# Mutating a minibinder against a lactoylglutathione lyase relative

The target was a putative enzyme related to lactoylglutathione lyase, from Oryzihumus leptocrescens. Its binding site combined several strands with the loops around them.

Target sequence: MDLSSCAVATQVAVSDEQRAVAFYEGVLGLTRGPGAHEGSWAYPCGAGTVLHVYVAPAHAGTATGTVARFDVEDVARAVEELSARGVTFERYDVPVATDERGIHDSGYGKVAWFTDPDGNTFALEQV

Starting binder, 65 residues: GPNYRVDEMSRDELRRAARLFLISIGSPVKDITDEVVEALIDDPEGLAVLQEFLDDVERRQAARQ

Folding the sequences together gives this model.
């Protein structure tokens, strides 16, 4: 048995189903996949990946790091379009600096971070 | 283009690549301090991990063409 050949999925805790649906579907534009249950559902994403979301108020927004990363072709365009839809992009100064749009450019890749309504942090990365 | 060989990169290039690596694996931004970055690139095992990461970055960039 070899876990390296198994599918794995991200699971993200949110505090309120309706608020999360408004954000993930209404703002981010994700489309819910099959098998949804009250308080637990999934969004199919690129390359066969899946973002699972579940209602657990005690756990929502408690991770200190990025809960998931979207690999995008053009971070600047994605930031512009998502900001126009009301997504909040983080601005950092130290130890990692972003520009006024929230984009960090390392020379090896560009990254921006946004949060969902519970403070779960996502990253957009372009390499 | 960027230099992807850790043994040919300047210290500044190594710092920038190391930060991207830590970002890419999901480290909290507040934890990606100068001390953590310097420790990573001062450690031969850290440089080996960074080289593997840069190989992957190079492959991903080539695939977008």
């Amino acid at each position: 048995m070899d876990l390296s050949s198994c599918a794995v999925a991200t699971q993200v805790a949110v505090s309120d189903e309706q608020r999360a649906v408004a954000f993930y579907e209404g703002v981010l534009g994700l489309t819910r996949g099959p098998g949804a249950h009250e308080g637990s559902w999934a969004y199919p994403c690129g390359a066969g990946t899946v973002l699972h979301v579940y209602v657990a108020p005690a756990h929502a927004g408690t991770a200190t790091g990025t809960v998931a990363r979207f690999d995008v072709e053009d971070v600047a365009r994605a930031v512009e379009e998502l900001s126009a839809r009301g997504v909040t992009f983080e601005r950092y100064d130290v130890p990692v600096a972003t520009d006024e749009r929230g984009i960090h450019d390392s020379g090896y890749g560009k990254v921006a971070w946004f949060t969902d309504p519970d403070g779960n942090t996502f990253a957009l990365e372009q390499v | 283009g960027p230099n992807y060989r850790v043994d040919e990169m300047s210290r500044d290039e190594l710092r920038r690549a190391a930060r991207l690596f830590l970002i890419s694996i999901g480290s909290p931004v507040k934890d990606i301090t100068d001390e953590v970055v310097e420790a990573l690139i001062d450690d031969p095992e850290g440089l080996a991990v960074l080289q593997e990461f840069l190989d992957d970055v190079e492959r991903r960039q080539a695939a977008r063409q």

On the target, the strands supplied charged R69, D71 and E125 and hydrophobic V111 and W113. The loops supplied T64 to T66, Y92, P95, V96, H104, S106 to G109, and V127. The binder met this surface with its first and third helices, its N-terminal loop and the loop after helix 1.

All structures and binding outcomes described here were computed by a predictive model, with nothing measured experimentally. Each mutant was made from, and compared with, the incumbent, meaning the best design so far. Mutations always refer to binder residues.

## E13→L + K30→F + R64→K

This mutant ranked far lower than the starting design. It could not be placed reliably on the target, so its contacts were unknown. Beforehand, E13 and K30 had only grazed target Y108 and P95, while R64 in helix 3 had hydrogen-bonded to the backbone of target V127. A shorter lysine or newly exposed hydrophobic groups might have been responsible.

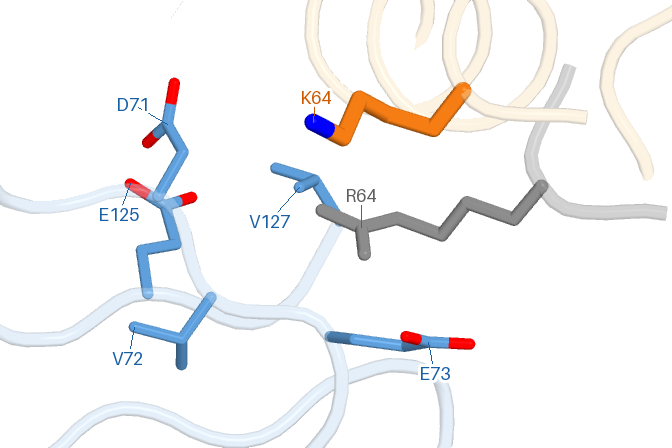
R64→K near target D71, E73 and V127, with the old side chain gray, the new one orange and target residues blue. Only one of the repeated predictions is pictured each time, with dashes for its possible hydrogen bonds; only those that persist from model to model count as bonds in the text.

## E13→S

Alone, E13→S was predicted to be harmless, and the incumbent stayed. Either side chain at this helix 1 position only brushed target Y108. Binder P2 and N3 lost their contacts with that tyrosine, and binder R16 shifted its packing onto it from target S106, apparently at no net cost.

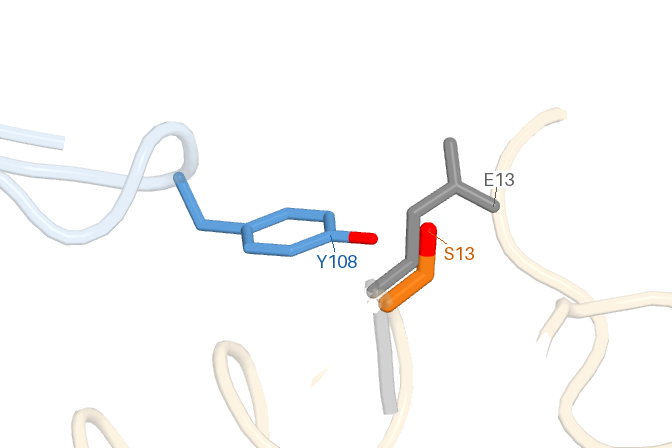
E13→S beside target Y108.

## S24→H + K30→R + L54→R

Together these mutations were predicted to be very harmful. H24 in helix 1 kept the hydrogen bonds to target R69 and E125, R30 remained peripheral, and R54 in helix 3 still lay against target Y108. However, binder N3 and Y4 let go of Y108, and binder R19 lost its bond to target P95. Crowding at position 24 or a charge replacing leucine could have contributed, but neither was tested alone.

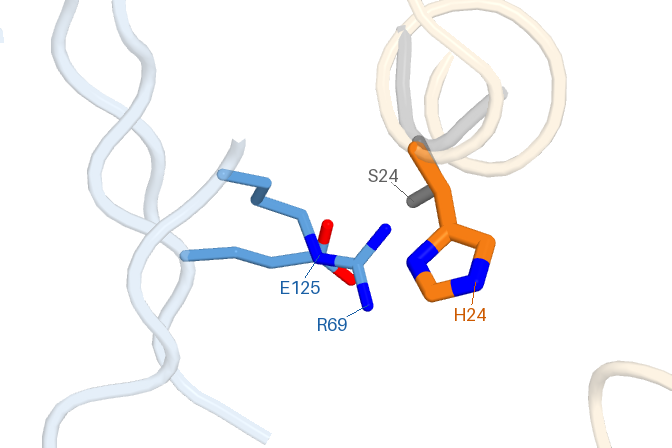
S24→H with target R69 and E125.

## P28→Y

P28→Y ranked far lower. In the loop after helix 1, proline had rested against target T64 and G65, whereas tyrosine reached only T64. The backbone hydrogen bond from binder G26 to target T66 disappeared, as did the salt bridge from binder R60 to target E125. The bulky ring probably fitted poorly and disturbed how the binder sat.

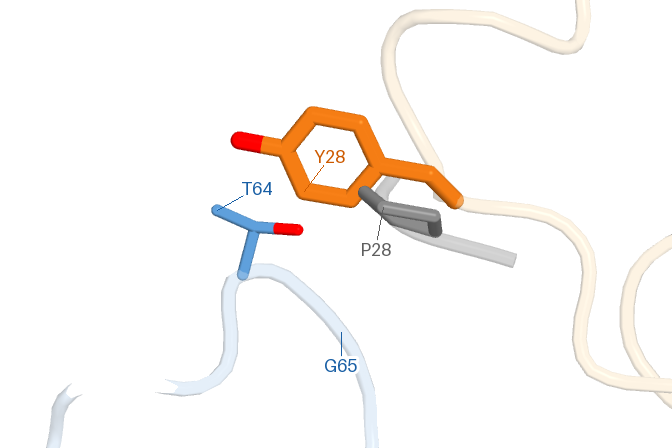
P28→Y next to target T64 and G65.

## P2→T

The ranking was essentially unchanged by P2→T, which was not kept. Threonine gave up proline's contact with target Y108, and binder N3 lost its backbone hydrogen bond there, while binder R16 gained packing on the tyrosine. The tip of the N-terminal loop seemed dispensable.

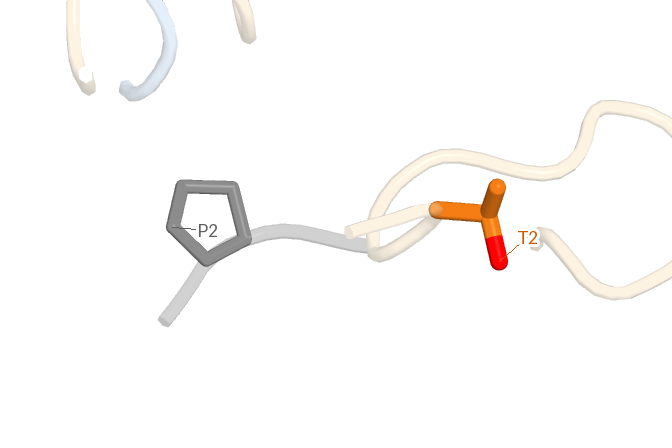
P2→T, with the old binder overlaid on the new pose and no target residue near enough to draw.

## S24→N + R60→K + R64→A

This combination was predicted to be harmful. N24 preserved serine's hydrogen bonds, but in helix 3, K60 lost arginine's salt bridges to target D71 and E125. A64 no longer bonded to the backbone of target V127, although binder Q61 took up such a bond. Binder G26 also lost its bond to target T66. Arginine's broad guanidinium group can span neighbouring carboxylates more readily than lysine's amine, which may explain part of the decline.

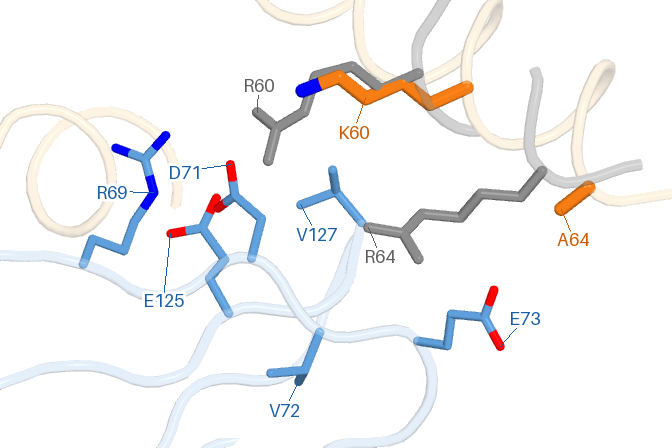
R60→K + R64→A among target R69, D71, E73, E125 and V127.

## E13→S + R19→M + L20→F

These helix 1 mutations ranked higher, and all were carried forward in a new incumbent. L20 had packed only against target Y108, but F20 also reached S106, G109, V111, E125 and V127. M19 exchanged a hydrogen bond to the backbone of target P95 for packing against that residue. Nearby, binder I23 gained contact with target V96, and binder S24 added a hydrogen bond to target R69.

The phenyl ring plausibly filled space that leucine had left open, while methionine suited proline's nonpolar surface. Since E13→S had been neutral alone, the other mutations were the likelier contributors, though their shares were not separated.

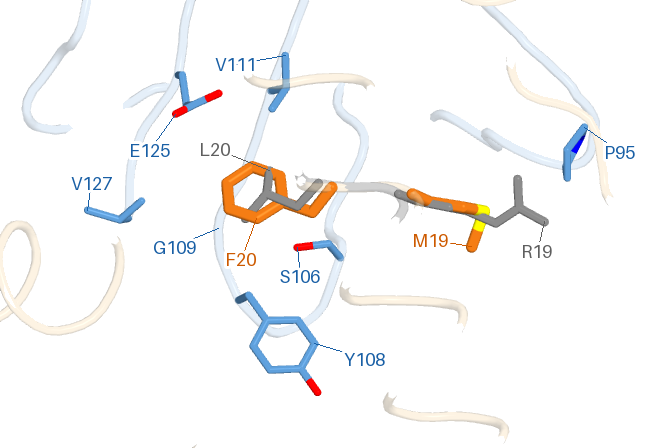
L20→F + R19→M with target P95, S106, Y108, V111 and V127.

## R16→N + M19→I + D34→E

This set was predicted to be harmless but did not displace the incumbent. N16 lost arginine's hydrogen bond to the backbone of target S106. I19 still lay against target P95, now joined by E34 from helix 2. Elsewhere, binder K30 gained contact with target T64, while several contacts lapsed, including the bond from binder G26 to target T66. Gains and losses may have balanced.

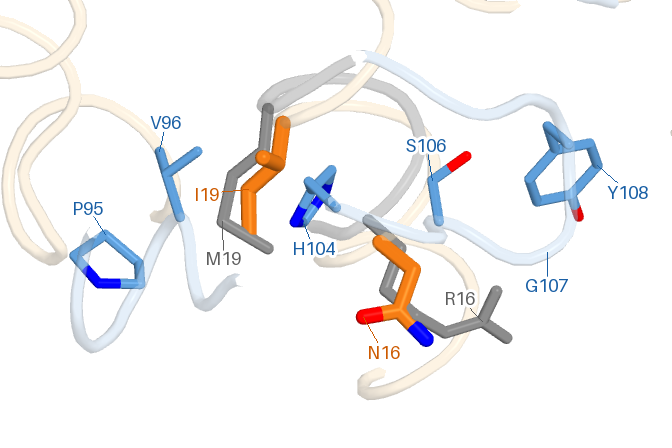
M19→I + R16→N near target P95, V96, S106 and Y108.

## Y4→F + D34→T

With Y4→F + D34→T, the design ranked about level with the incumbent, which stayed. Phenylalanine met target Y108 as tyrosine had, suggesting that the hydroxyl at binder position 4 was unnecessary. Position 34 continued to skim target P95.

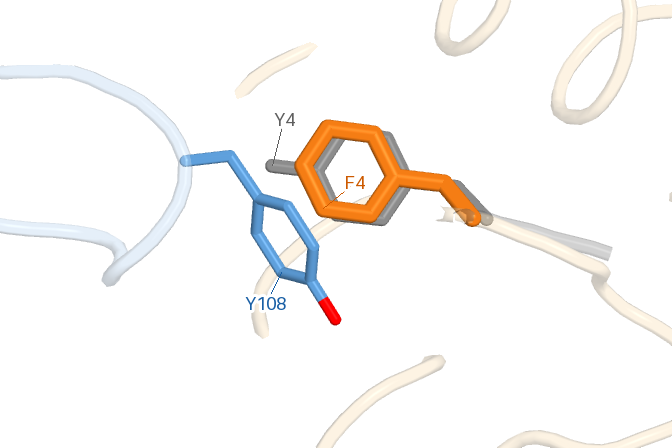
Y4→F beside target Y108.

## M19→R + S24→R + R60→H

The prediction for this mutant was strongly harmful, and no dependable bound arrangement emerged. In the incumbent, M19 had covered target P95, while S24 and R60 had engaged the target's charged patch of R69, D71 and E125. Arginine at 24 might have crowded or repelled R69, and the shorter, mostly neutral histidine would be a poor salt-bridge partner. Without new contacts to inspect, both ideas remained conjecture.

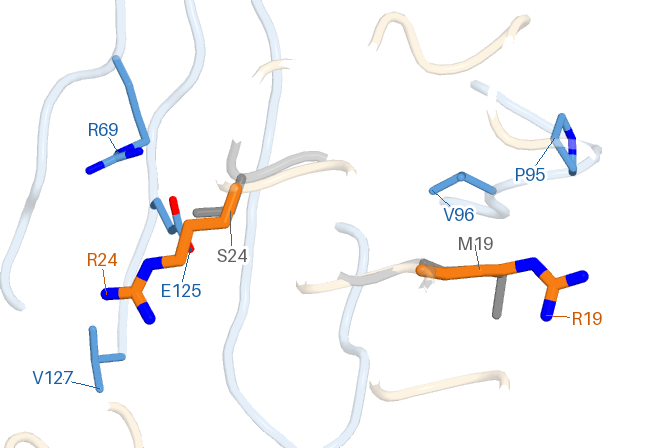
S24→R + M19→R with target R69, P95, V96 and E125.

## P28→A + E52→V

This pair was predicted to be helpful, and both mutations entered the incumbent. A28 kept contact with target T64 but not G65, and binder R64 gained packing against target V127. Position 52 in helix 3 had no lasting target contact before or after. The contacts did not clearly explain the gain or assign it to either mutation. Because alanine and tyrosine both lost G65, the earlier penalty at position 28 more likely reflected bulk.

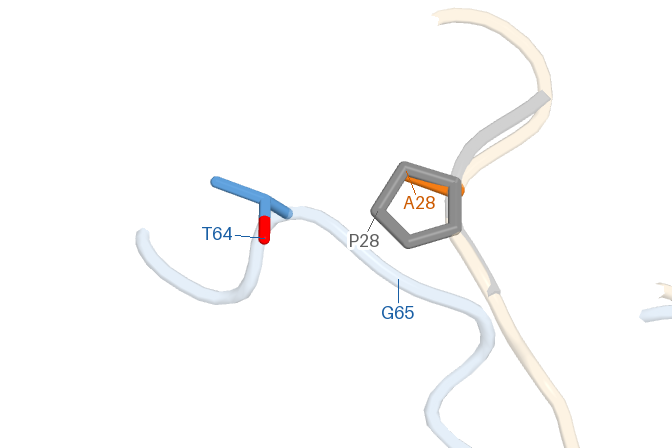
P28→A next to target T64 and G65.

## V57→A + Q61→E

The mutant carrying V57→A + Q61→E ranked far lower. Both helix 3 residues had packed against target V127, and their replacements hardly reached it. E61 also lost the hydrogen bond to the backbone of target Y108, and binder R60 lost its salt bridge to target D71. Alanine offers less nonpolar surface, and charged glutamate cannot donate a hydrogen bond as glutamine does, so either could have loosened this helix's hold.

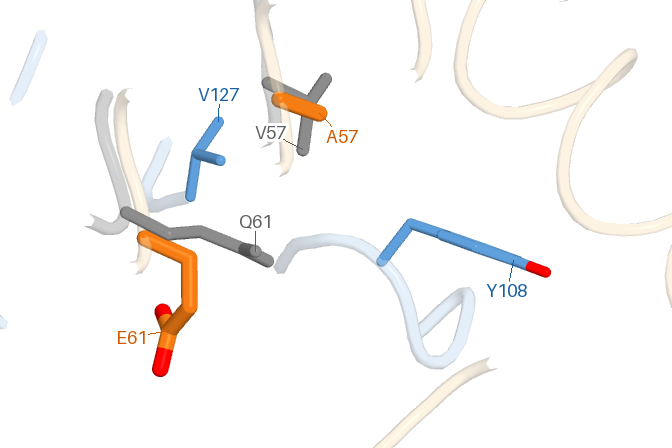
Q61→E + V57→A with target Y108 and V127.

## E8→T

E8→T ranked higher and was carried forward. Neither residue at this N-terminal loop position made sustained contact with the target. Binder P2 packing and the N3 backbone hydrogen bond returned at target Y108, while a backbone bond from binder S13 to Y108 was lost. An indirect effect on loop shape was possible, but the same exchange had accompanied V57→A + Q61→E, so it was not a sufficient explanation.

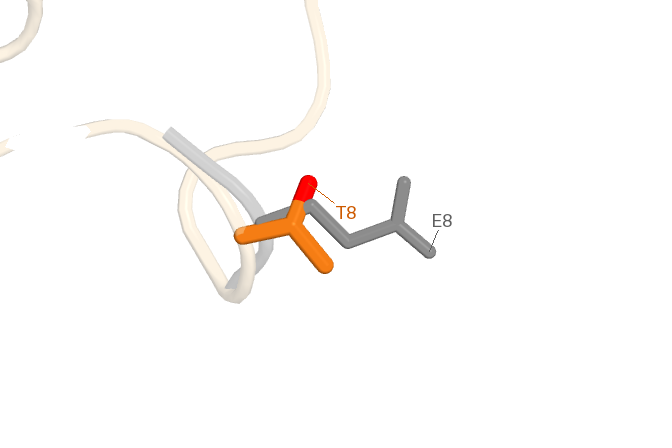
E8→T, with no target residue close enough to show.

## L54→I

L54→I was predicted to be harmful. Leucine had reached from helix 3 to target Y108, whereas isoleucine made no persistent target contact. Binder P2, N3 and M9 lost their contacts with Y108 too. Isoleucine has leucine's size but branches closer to the backbone, so shape appeared to matter in the cluster around this tyrosine.

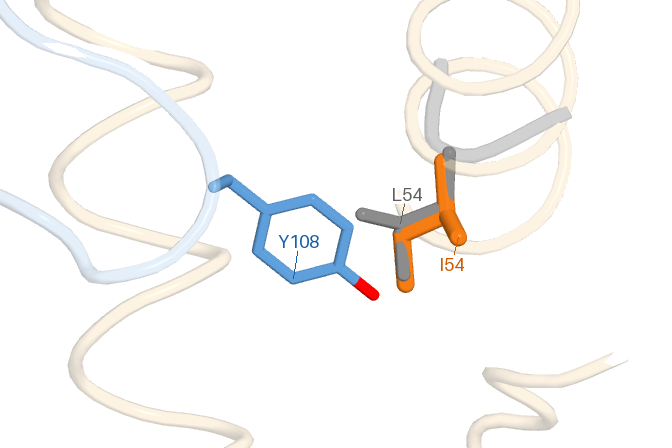
L54→I beside target Y108.

## N3→L + I23→L + V29→Y

These mutations left the design ranking lower. L3 lacked the backbone hydrogen bond to target Y108. L23 in helix 1 retained target V96, H104 and W113 but lost V111. In the following loop, Y29 kept target Y92 and V96 and traded W113 for V94 and P95. Binder M19 and A28 also came away from target P95 and T64, respectively. Poorer coverage of the hydrophobic strand residues was a plausible cause, though no mutation was isolated.

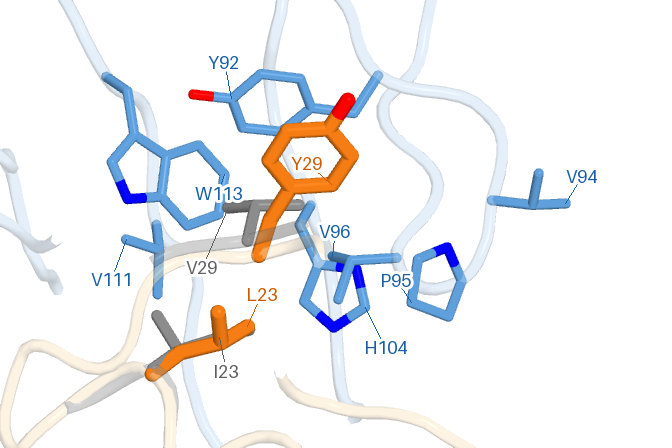
I23→L + V29→Y among target Y92, P95, V96, H104, V111 and W113.

## M19→R + F20→L + A28→P

Restoring these starting residues was predicted to be harmful. P28 regained target G65, but R19 only grazed target P95 and V96, and the broad footprint of F20 shrank to target Y108 alone with leucine. Binder I23 also lost target V96. This agreed with the inferred value of nonpolar packing along helix 1, without singling out one position.

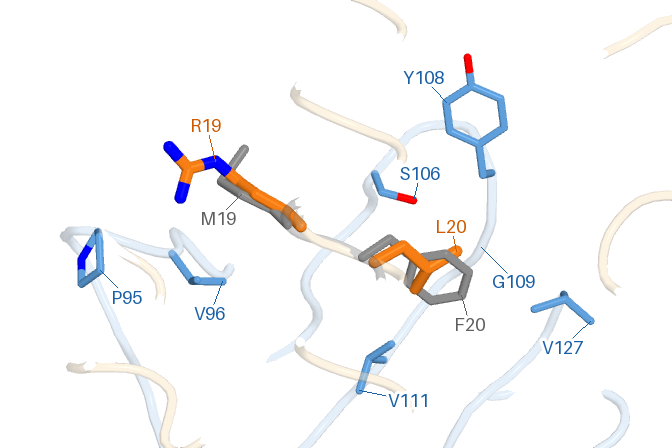
F20→L + M19→R near target P95, Y108, V111 and V127.

## P2→I

P2→I ranked neither clearly higher nor lower and was not adopted. Like threonine before it, isoleucine lost contact with target Y108, and the bond from binder N3 went with it. The backbone of binder S13 bonded to Y108 instead, again suggesting that the chain's tip mattered little.

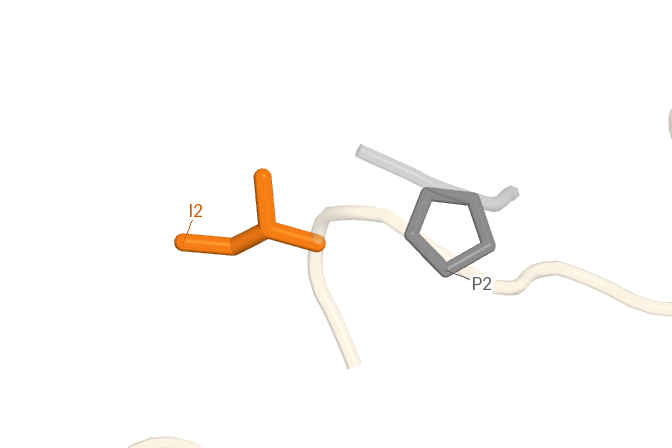
P2→I, with the old binder superimposed on the new pose and no target residue within drawing range.

## The best design and what the target wanted

The last incumbent carried E8→T + E13→S + R19→M + L20→F + P28→A + E52→V. It ranked far higher than the starting design, and its interface was predicted with confidence.

Final sequence: GPNYRVDTMSRDSLRRAAMFFLISIGSAVKDITDEVVEALIDDPEGLAVLQVFLDDVERRQAARQ

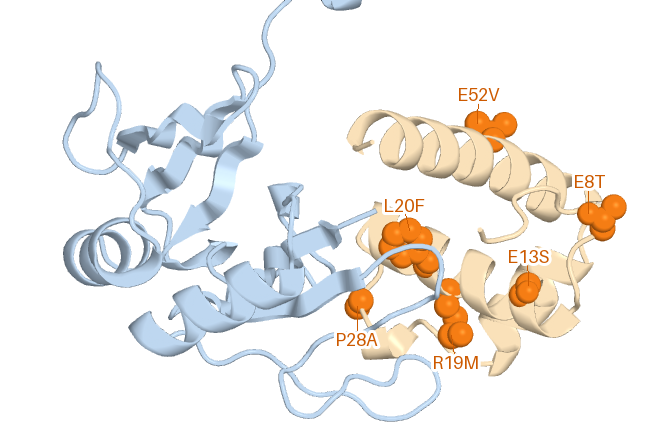
The whole final complex, with the target pale blue, the binder pale orange and side chains that differ from the start as orange spheres.

The predictions favored a nonpolar centre on the binder: an aromatic ring at 20 reaching target Y108, V111 and V127, a hydrophobic side chain at 19 against target P95, and isoleucine at 23 and valine at 29 over target V96 and W113. Around target Y108, they preferred leucine to isoleucine at binder position 54 and accepted either tyrosine or phenylalanine at 4. Threonine was favored over glutamate at 8 for reasons the contacts left unclear.

For polar contacts, the better-ranked designs kept a small hydrogen-bonding serine at 24, arginine at 60 for target D71 and E125, and donors at 61 and 64 for the target backbone, with valine at 57 against target V127. Much of this evidence came from combined mutations. The clearest things to avoid were a bulky ring at 28 and isoleucine at 54, while mutants that enlarged residue 24, replaced R60, or trimmed V57 while making 61 acidic were also predicted to bind less well.